User: The target is the tail terminator from Pseudomonadaceae.

Target sequence: MQLIATRVTDFLAEQLRKFTTVNGYPLDLAGVHVGQFYEDLPQGEPLPLATLVAASTSDATTPAGVVLSGMRGRAYQVEVVINFDLHPGIERHALLDLIEWGIGRAVRERPPPDLRGLLQSVTLGDVQFNYPAPGHSLAIVQAQVNAVFVEQYQP

Starting nanobody, numbered sequentially along the chain: EVQLVESGGGVVQPGRSLRLSCAASGFTMSDYYMHWVRQAPGKGLEWIGNINNDGDLFYNPSLKSLVTISRDDSTNTLYLQMNSLRAEDTAIYYCARLDFRTLQLTIYFDYWGKGTLVTVSS

Co-folded model of the target and the binder:
């Protein structure tokens, strides 16, 4: 039996795999890597690519810190990695803005029927743009994606 | 002024059913995610479920077979139907409004009722 948390991760990964120009996105991702940050991938992976990592999970709490059992919040880190040299026809900042927009679109898709009633929300949090160092062309758009979902711990 | 007032609590025998109400004023309930939460004596808060602004229902899986949430938009009232009550269902029951304006993992309920006590006792 697949855990609800794993089904949420798989849903987000599937939405990122739809990040292609055929589906109206600004570029075609060559791959989506779940469970590894870009820095931990083998060198030479085709770009652009995305990573999806569940960075933390906690029980939902009120602002007063009271825990709500049965509801979990999960922070994912989503990275989209590009090489600016492969996209010479667009300003660097404009490409990164399109990638941020694409991440937001991908993670806000309506969940499939088997997650309806389980996945309460997915929101885009902070986005960091990591421009390349001098002499380099690789950039990373790093986004926090927050999912709130139902969980059950009974055996 | 936003207010949430729960009602319908009381003493019930095990195995019986009970329907709780939450009357809202100062806002349109269907514009928000509305939640039921309970607190048993000496325990933390337990999330029961919610209805979102699209009318979709979400339940704590441990309670899903025992409860039903509904909303009457014409009276701006949220309902919790509870069936086959047991002593462990003795708690103060709250309705709460969820503010999704925060982008963080912390779930923020910006308005709460004062609660209605349900005691399940033979």

Expert: All structures and binding effects discussed here are computed predictions rather than measurements.

User: What does N50Q in the binder's CDR2 do?

Expert: The modelled interface deteriorates, so the starting sequence remains the baseline. Neither version docks reliably, leaving no contacts to explain why the longer amide fares worse.

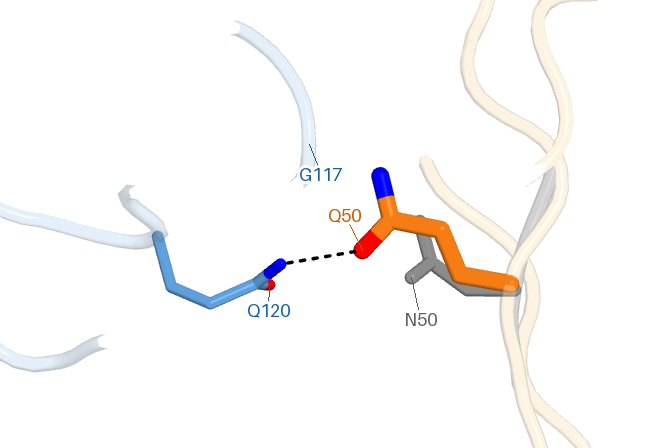
N50Q near target G117 and Q120, with the old binder overlaid on the new pose (old side chain gray, new orange, target blue). Each close-up shows one of several predicted models, with close polar atoms joined by dashes; some don't hold up in repeat predictions, and the text doesn't count them.

User: How about D54Y/L57I, also in CDR2?

Expert: The modelled interaction gets weaker, and neither edit is kept. An acid becomes aromatic and a leucine becomes beta-branched, but the binder's placement is too uncertain to suggest a cause.

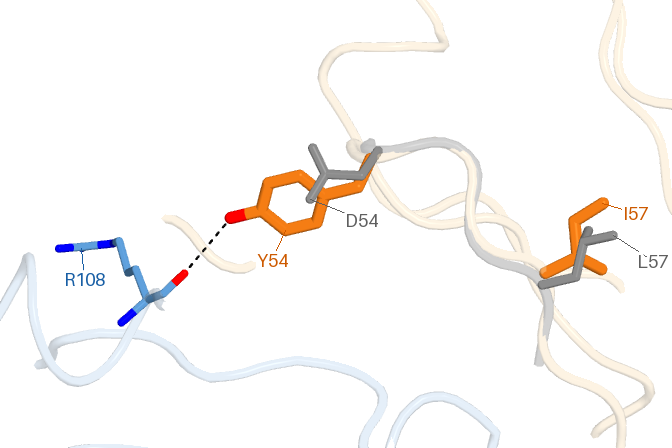
D54Y/L57I near target R108, with the old binder overlaid on the new pose.

User: And N50M/Y59L?

Expert: This design also weakens the modelled interaction, and the baseline stands. Both CDR2 edits remove polar groups, though without a dependable pose I cannot tie that to any contact.

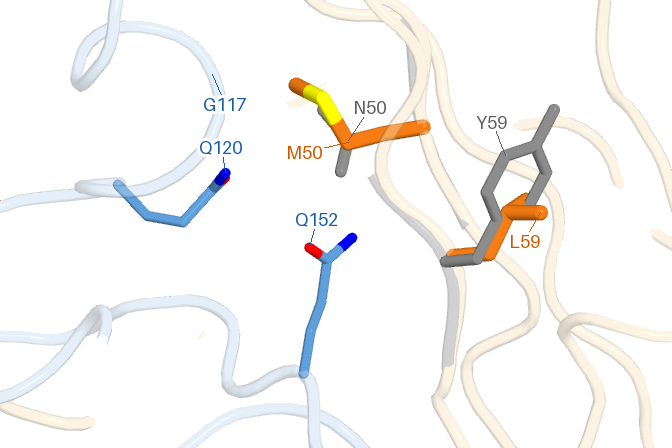
N50M/Y59L near target G117, Q120 and Q152, with the old binder overlaid on the new pose.

User: What happens with D54Y alone?

Expert: The modelled interface improves, and D54Y enters the baseline. The binder now has a defined pose, with Y54 against target R110, plausibly because an aromatic ring offers a broad surface to arginine's flat guanidinium group. The comparison also implicates L57I in the earlier pair's setback.

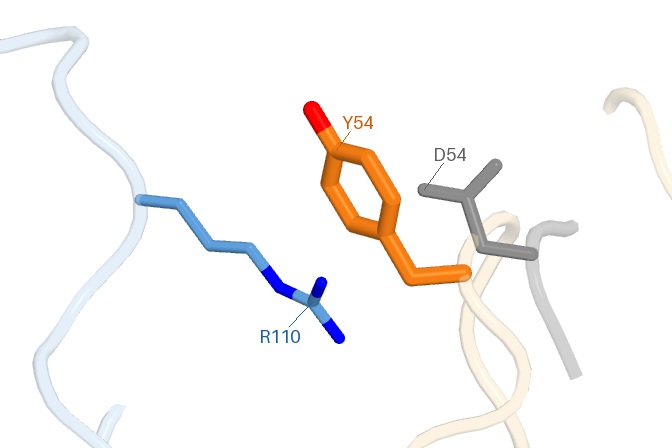
D54Y beside target R110.

User: From there, what does N50I/L103H do?

Expert: The modelled interface deteriorates sharply, so both edits are dropped. In the baseline, binder N50 hydrogen-bonds to target Q120, while L103 in CDR3 rests on target S121 and makes a backbone hydrogen bond to target T123. The variant has no reliable pose. Isoleucine cannot replace the amide's hydrogen bond, and histidine is more polar than leucine, so either could contribute.

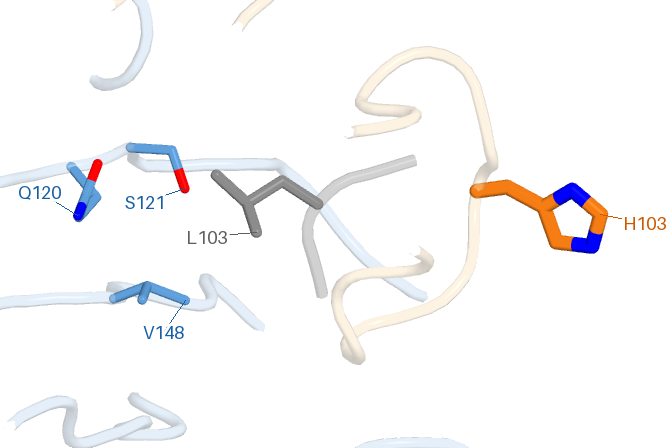
L103H near target Q120, S121 and V148, with the variant overlaid on the earlier pose.

User: What about L103F/Y108W/F109Y in CDR3?

Expert: The modelled interaction gets weaker, and the baseline stays. Binder residue 103 leaves target S121 and T123 and only grazes Q144 and N146. Binder W108 keeps little of the tyrosine's contact with target P63, and residue 109 loses target L68. The larger side chains may fit poorly together.

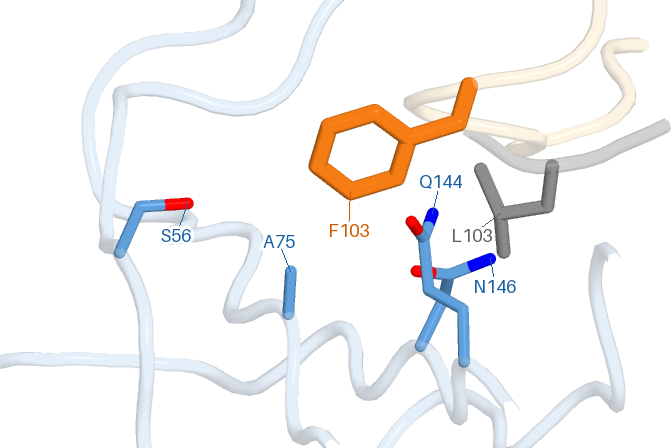
L103F near target S56, A75, Q144 and N146, with the old binder overlaid on the new pose.

User: How does F100P/Q104G/F109Y fare?

Expert: The modelled interface improves greatly, and all three edits join D54Y in the baseline. The contacts do not explain the gain. Binder residue 100 loses a marginal contact with target T123, and 109 lies against target L68 as before. Binder residue 104 trades a hydrogen bond to target N146 for glancing contacts with S121, T123 and V148. Proline restricts the backbone and glycine permits unusual turns, so CDR3 may adopt a more suitable shape, but no single edit can take the credit.

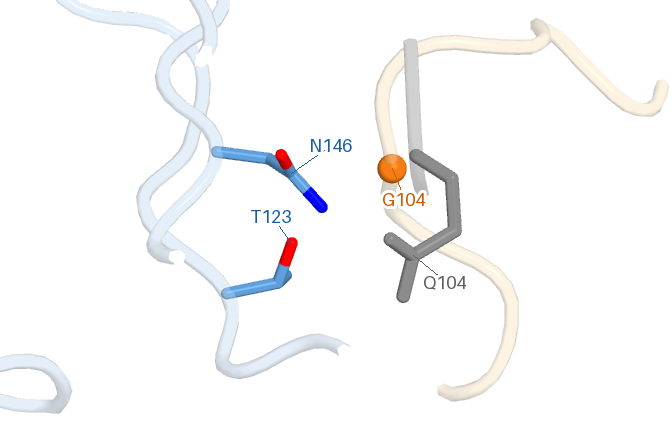
Q104G beside target T123 and N146.

User: What follows from Y59E/L103A/Y108G?

Expert: A much weaker modelled interaction, so the baseline holds. Binder A103 makes a backbone hydrogen bond to target T123 but loses leucine's packing against S121, and binder G108 scarcely reaches target P63. Binder residue 59 only brushes target V150 either way. Lost CDR3 packing is a plausible cause, though the new charge may also matter.

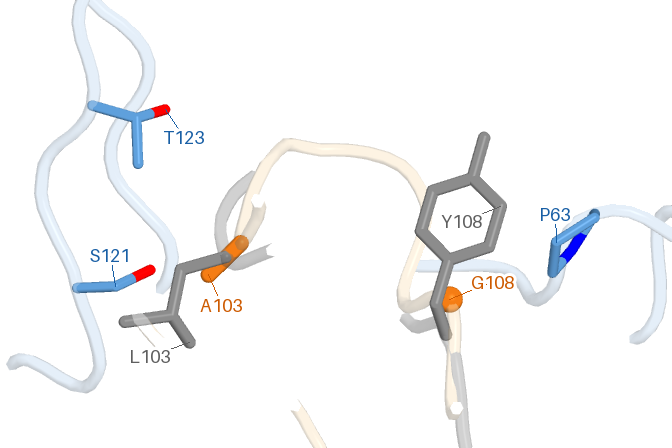
L103A/Y108G beside target P63, S121 and T123.

User: And Y54W/G104T/L105M?

Expert: The modelled interface deteriorates, and none is kept. Binder W54 still meets target R110, and residue 104 stays marginal. Binder M105 keeps target G73 and gains a backbone hydrogen bond with T61, but gives up leucine's contacts with target R74 and N146. That loss, or the loss of glycine's flexibility, may outweigh the gains, which include binder L103 reaching target Q120.

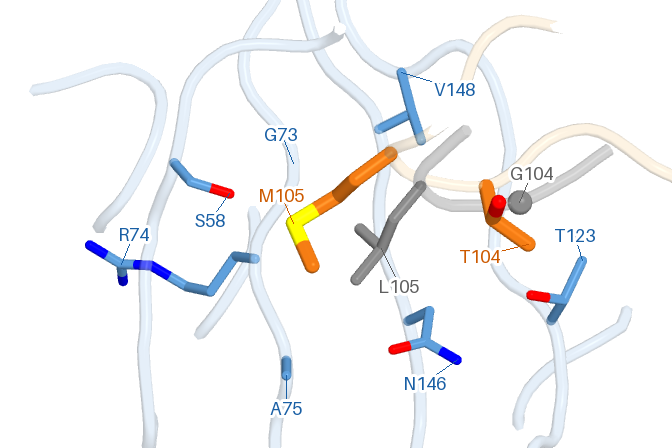
G104T/L105M among target S58, G73, R74, A75, T123, N146 and V148.

User: What does Y54W/D56G/Y59V do?

Expert: It makes the modelled interaction far weaker and is set aside. In the baseline, binder D56 forms a salt bridge with target R110 and lies against R116, whereas the variant cannot be placed reliably. W54 is compatible with a pose in the previous design and binder Y59 makes little contact, so I suspect the lost aspartate, though it is not tested alone.

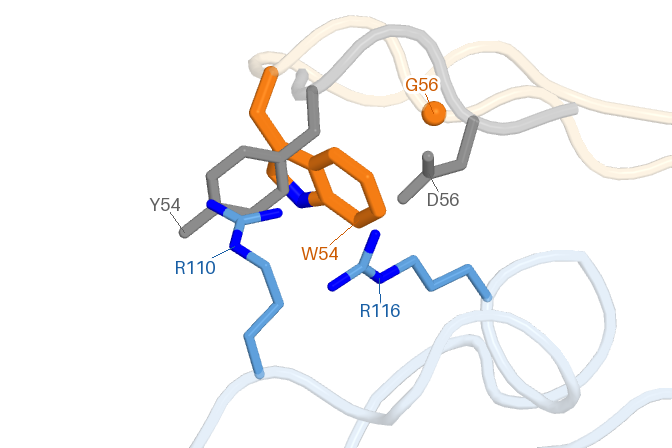
Y54W/D56G beside target R110 and R116.

User: How about H35L/L105T/Y109V?

Expert: The modelled interface deteriorates markedly, leaving the baseline unchanged. Binder L105 packs against target G73, R74 and N146, whereas threonine only skims target A60, T61 and N146. Binder V109 loses target L68, and L35 in CDR1 loses a faint contact with target M71. The shorter CDR3 side chains probably cover this surface less well.

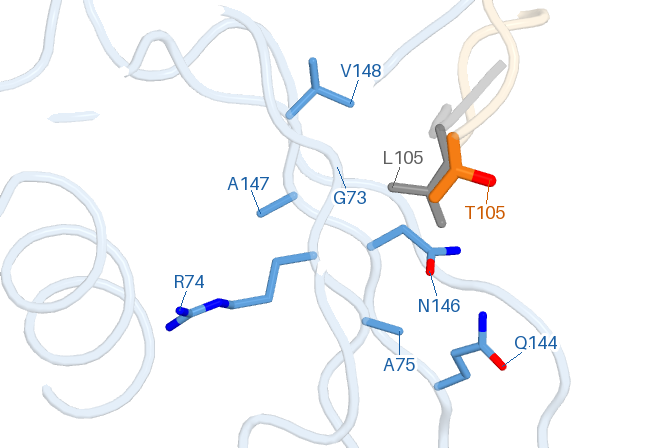
L105T among target G73, R74, A75, Q144, N146, A147 and V148.

User: What happens with Y54F/F58Y/L105F?

Expert: The modelled interaction is essentially unchanged, so the baseline stays. Binder F54 retains target R110. Binder Y58 still covers target G117 through Q120, adding a hydrogen bond to the L119 backbone. Binder F105 adds target A75 and V148 and a backbone bond with T61. Elsewhere, the framework gains contacts with target V66 and V67, while packing by binder W47 on target G70, T106 on target T62 and I107 on target A60 is lost. These aromatics seem tolerated, with gains and losses perhaps cancelling.

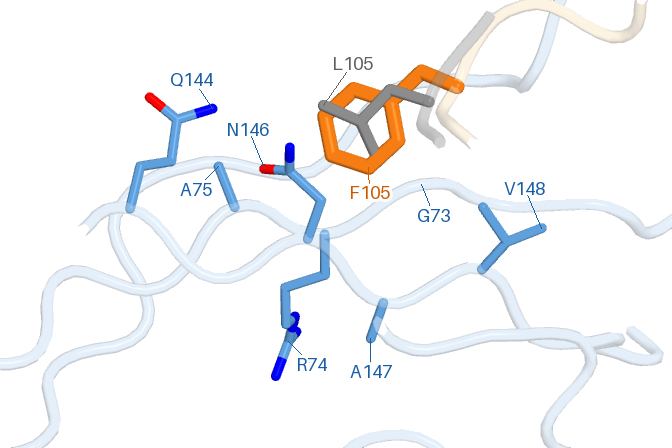
L105F among target G73, R74, A75, Q144, N146, A147 and V148.

User: And F58I/L103M/T106M?

Expert: The modelled interaction gets much weaker, and the edits are discarded. The baseline sets binder F58 on target G117 through Q120, L103 on target S121, and T106 on target T62 and P63. The variant has no trustworthy pose, and any of the three edits could be responsible.

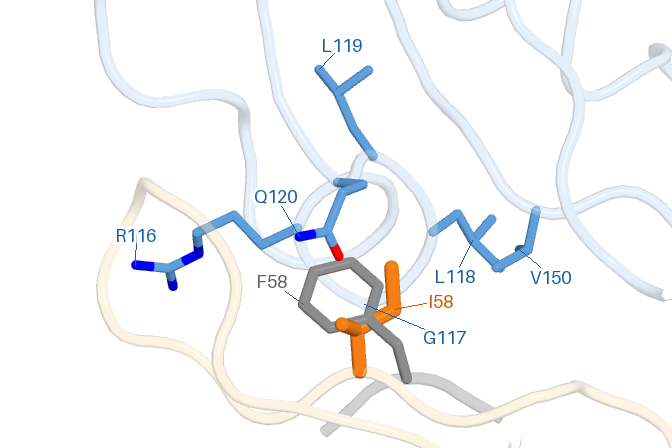
F58I beside target R116 through Q120 and V150.

User: What does F58L do by itself?

Expert: The modelled interface deteriorates severely, so the baseline keeps F58. This edit alone leaves the binder without a reliable pose. Leucine is still hydrophobic, which suggests that the target's G117 to Q120 stretch needs the broad, flat face of a ring.

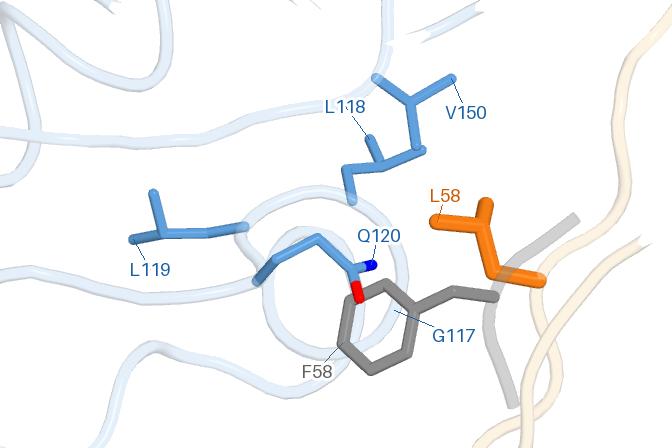
F58L beside target G117 through Q120 and V150.

User: And F58D?

Expert: Again the modelled interaction is far weaker, and F58 stays. No dependable pose remains. Aspartate removes the ring and may put a charge where burial is costly, consistent with an aromatic preference here.

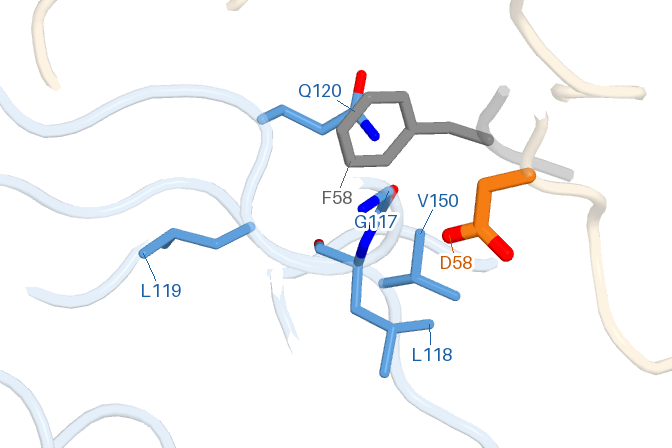
F58D beside target G117 through Q120 and V150.

User: How does Y54E/L103D/Y108D fare?

Expert: The modelled interface deteriorates, and the baseline stands. Binder E54 keeps contact with target R110 and adds a salt bridge to it, D108 still meets target P63, and I107 gains target V148. However, binder D103 loses target S121 and only grazes T123. That loss, or the cost of stripping water from the acids, may outweigh the new charge pair.

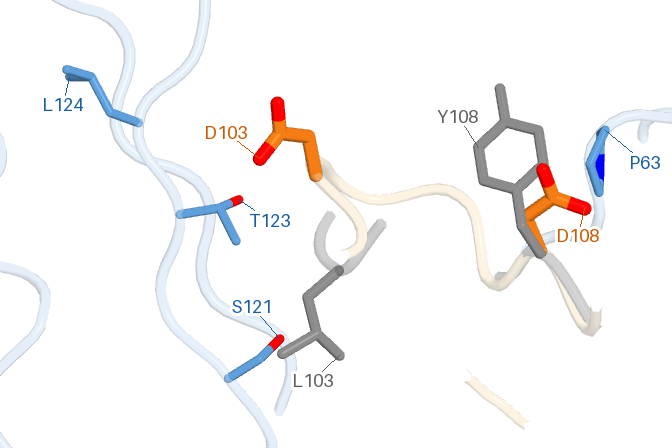
L103D/Y108D beside target P63, S121, T123 and L124.

User: What about I107N/Y109G?

Expert: The modelled interaction weakens greatly, so neither is kept. Binder I107 nestles against target A60, L68 and M71 and shares a backbone hydrogen bond with T61, while binder Y109 also covers target L68. Neither replacement holds a stable contact, and the pose shifts. Binder Y33 gains target Q120, but W47, L103 and L105 lose target G70, S121 and R74, respectively. The original pair probably anchors CDR3 on a hydrophobic patch.

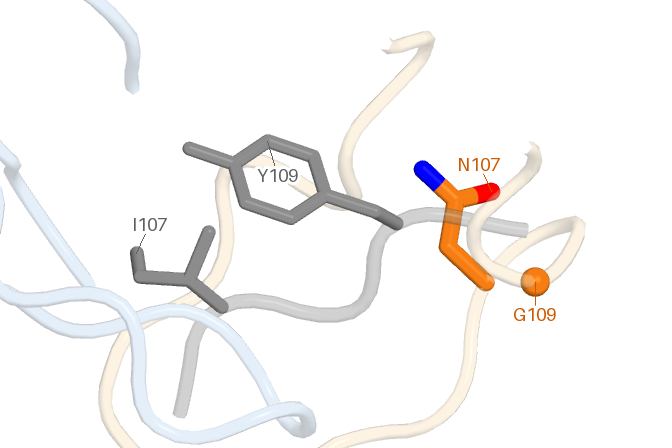
I107N/Y109G, with the old binder overlaid on the new pose and no target residue near enough to draw.

User: What does L98T/T106E do?

Expert: The modelled interface improves, and both edits enter the baseline. The contacts offer no clear reason. Binder residue 98 has no lasting target contact in either form, and E106 only brushes target T61 and P63, where threonine packs against T62 and P63. Binder Y109 moves from target L68 to T62, while W47 loses target G70 and I107 loses target A60. An effect on loop shape is possible.

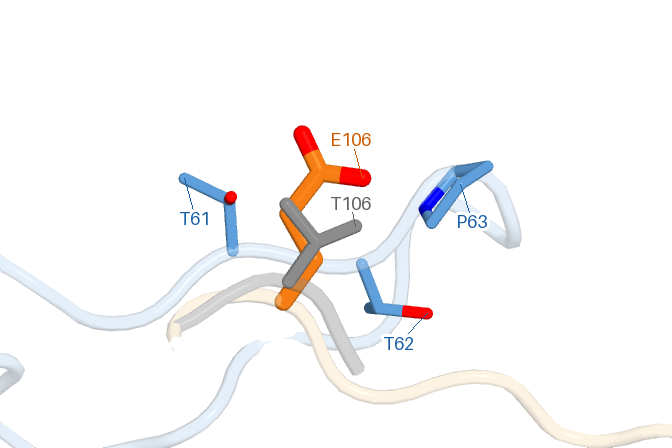
T106E beside target T61, T62 and P63.

User: Which design is best overall?

Expert: D54Y/L98T/F100P/Q104G/T106E/F109Y, whose interface is confidently modelled and greatly improved over the start.

Its sequence: EVQLVESGGGVVQPGRSLRLSCAASGFTMSDYYMHWVRQAPGKGLEWIGNINNYGDLFYNPSLKSLVTISRDDSTNTLYLQMNSLRAEDTAIYYCARTDPRTLGLEIYYDYWGKGTLVTVSS

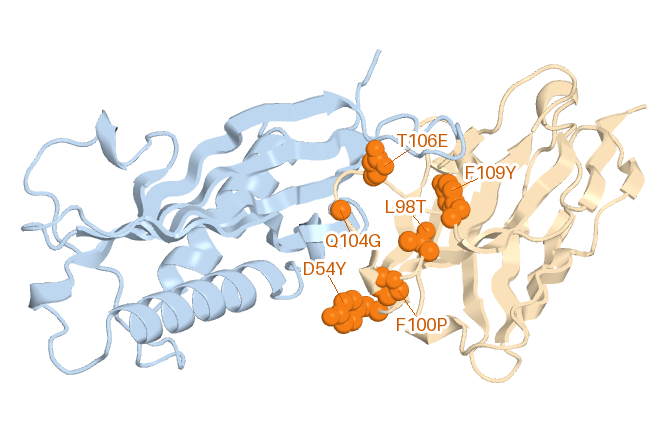
The whole final complex, with the target pale blue, the binder pale orange and side chains differing from the start as orange spheres.

User: What does this target want from a binder?

Expert: In CDR2, the predictions favor an aromatic ring at 58 across target G117 through Q120, and tyrosine at 54, or perhaps phenylalanine, against target R110. Single edits support both positions. Combined edits suggest keeping acidic D56 for target R110 and the N50 amide for target Q120.

In CDR3, they favor leucine at 103 on target S121, leucine or phenylalanine at 105 on target G73 and N146, and hydrophobic I107 on target L68 and M71. Binder Y108 and Y109 lay rings along the target's T62 to V66 loop. Binder P100 with G104, and T98 with E106, belong to favored combinations despite making little contact.

The best model also uses untested positions. Binder V37, L45, W47 and W112 form a hydrophobic surface against target V66 through L68, binder P61 meets target G70 and V150, and binder Y33 hydrogen-bonds to the target's Q120 backbone.

The predictions disfavor removing the ring at binder position 58, and combinations that remove D56 or put small or polar side chains at 103, 105 and 107 through 109. An extra hydrogen bond or salt bridge does not guarantee a stronger modelled interaction.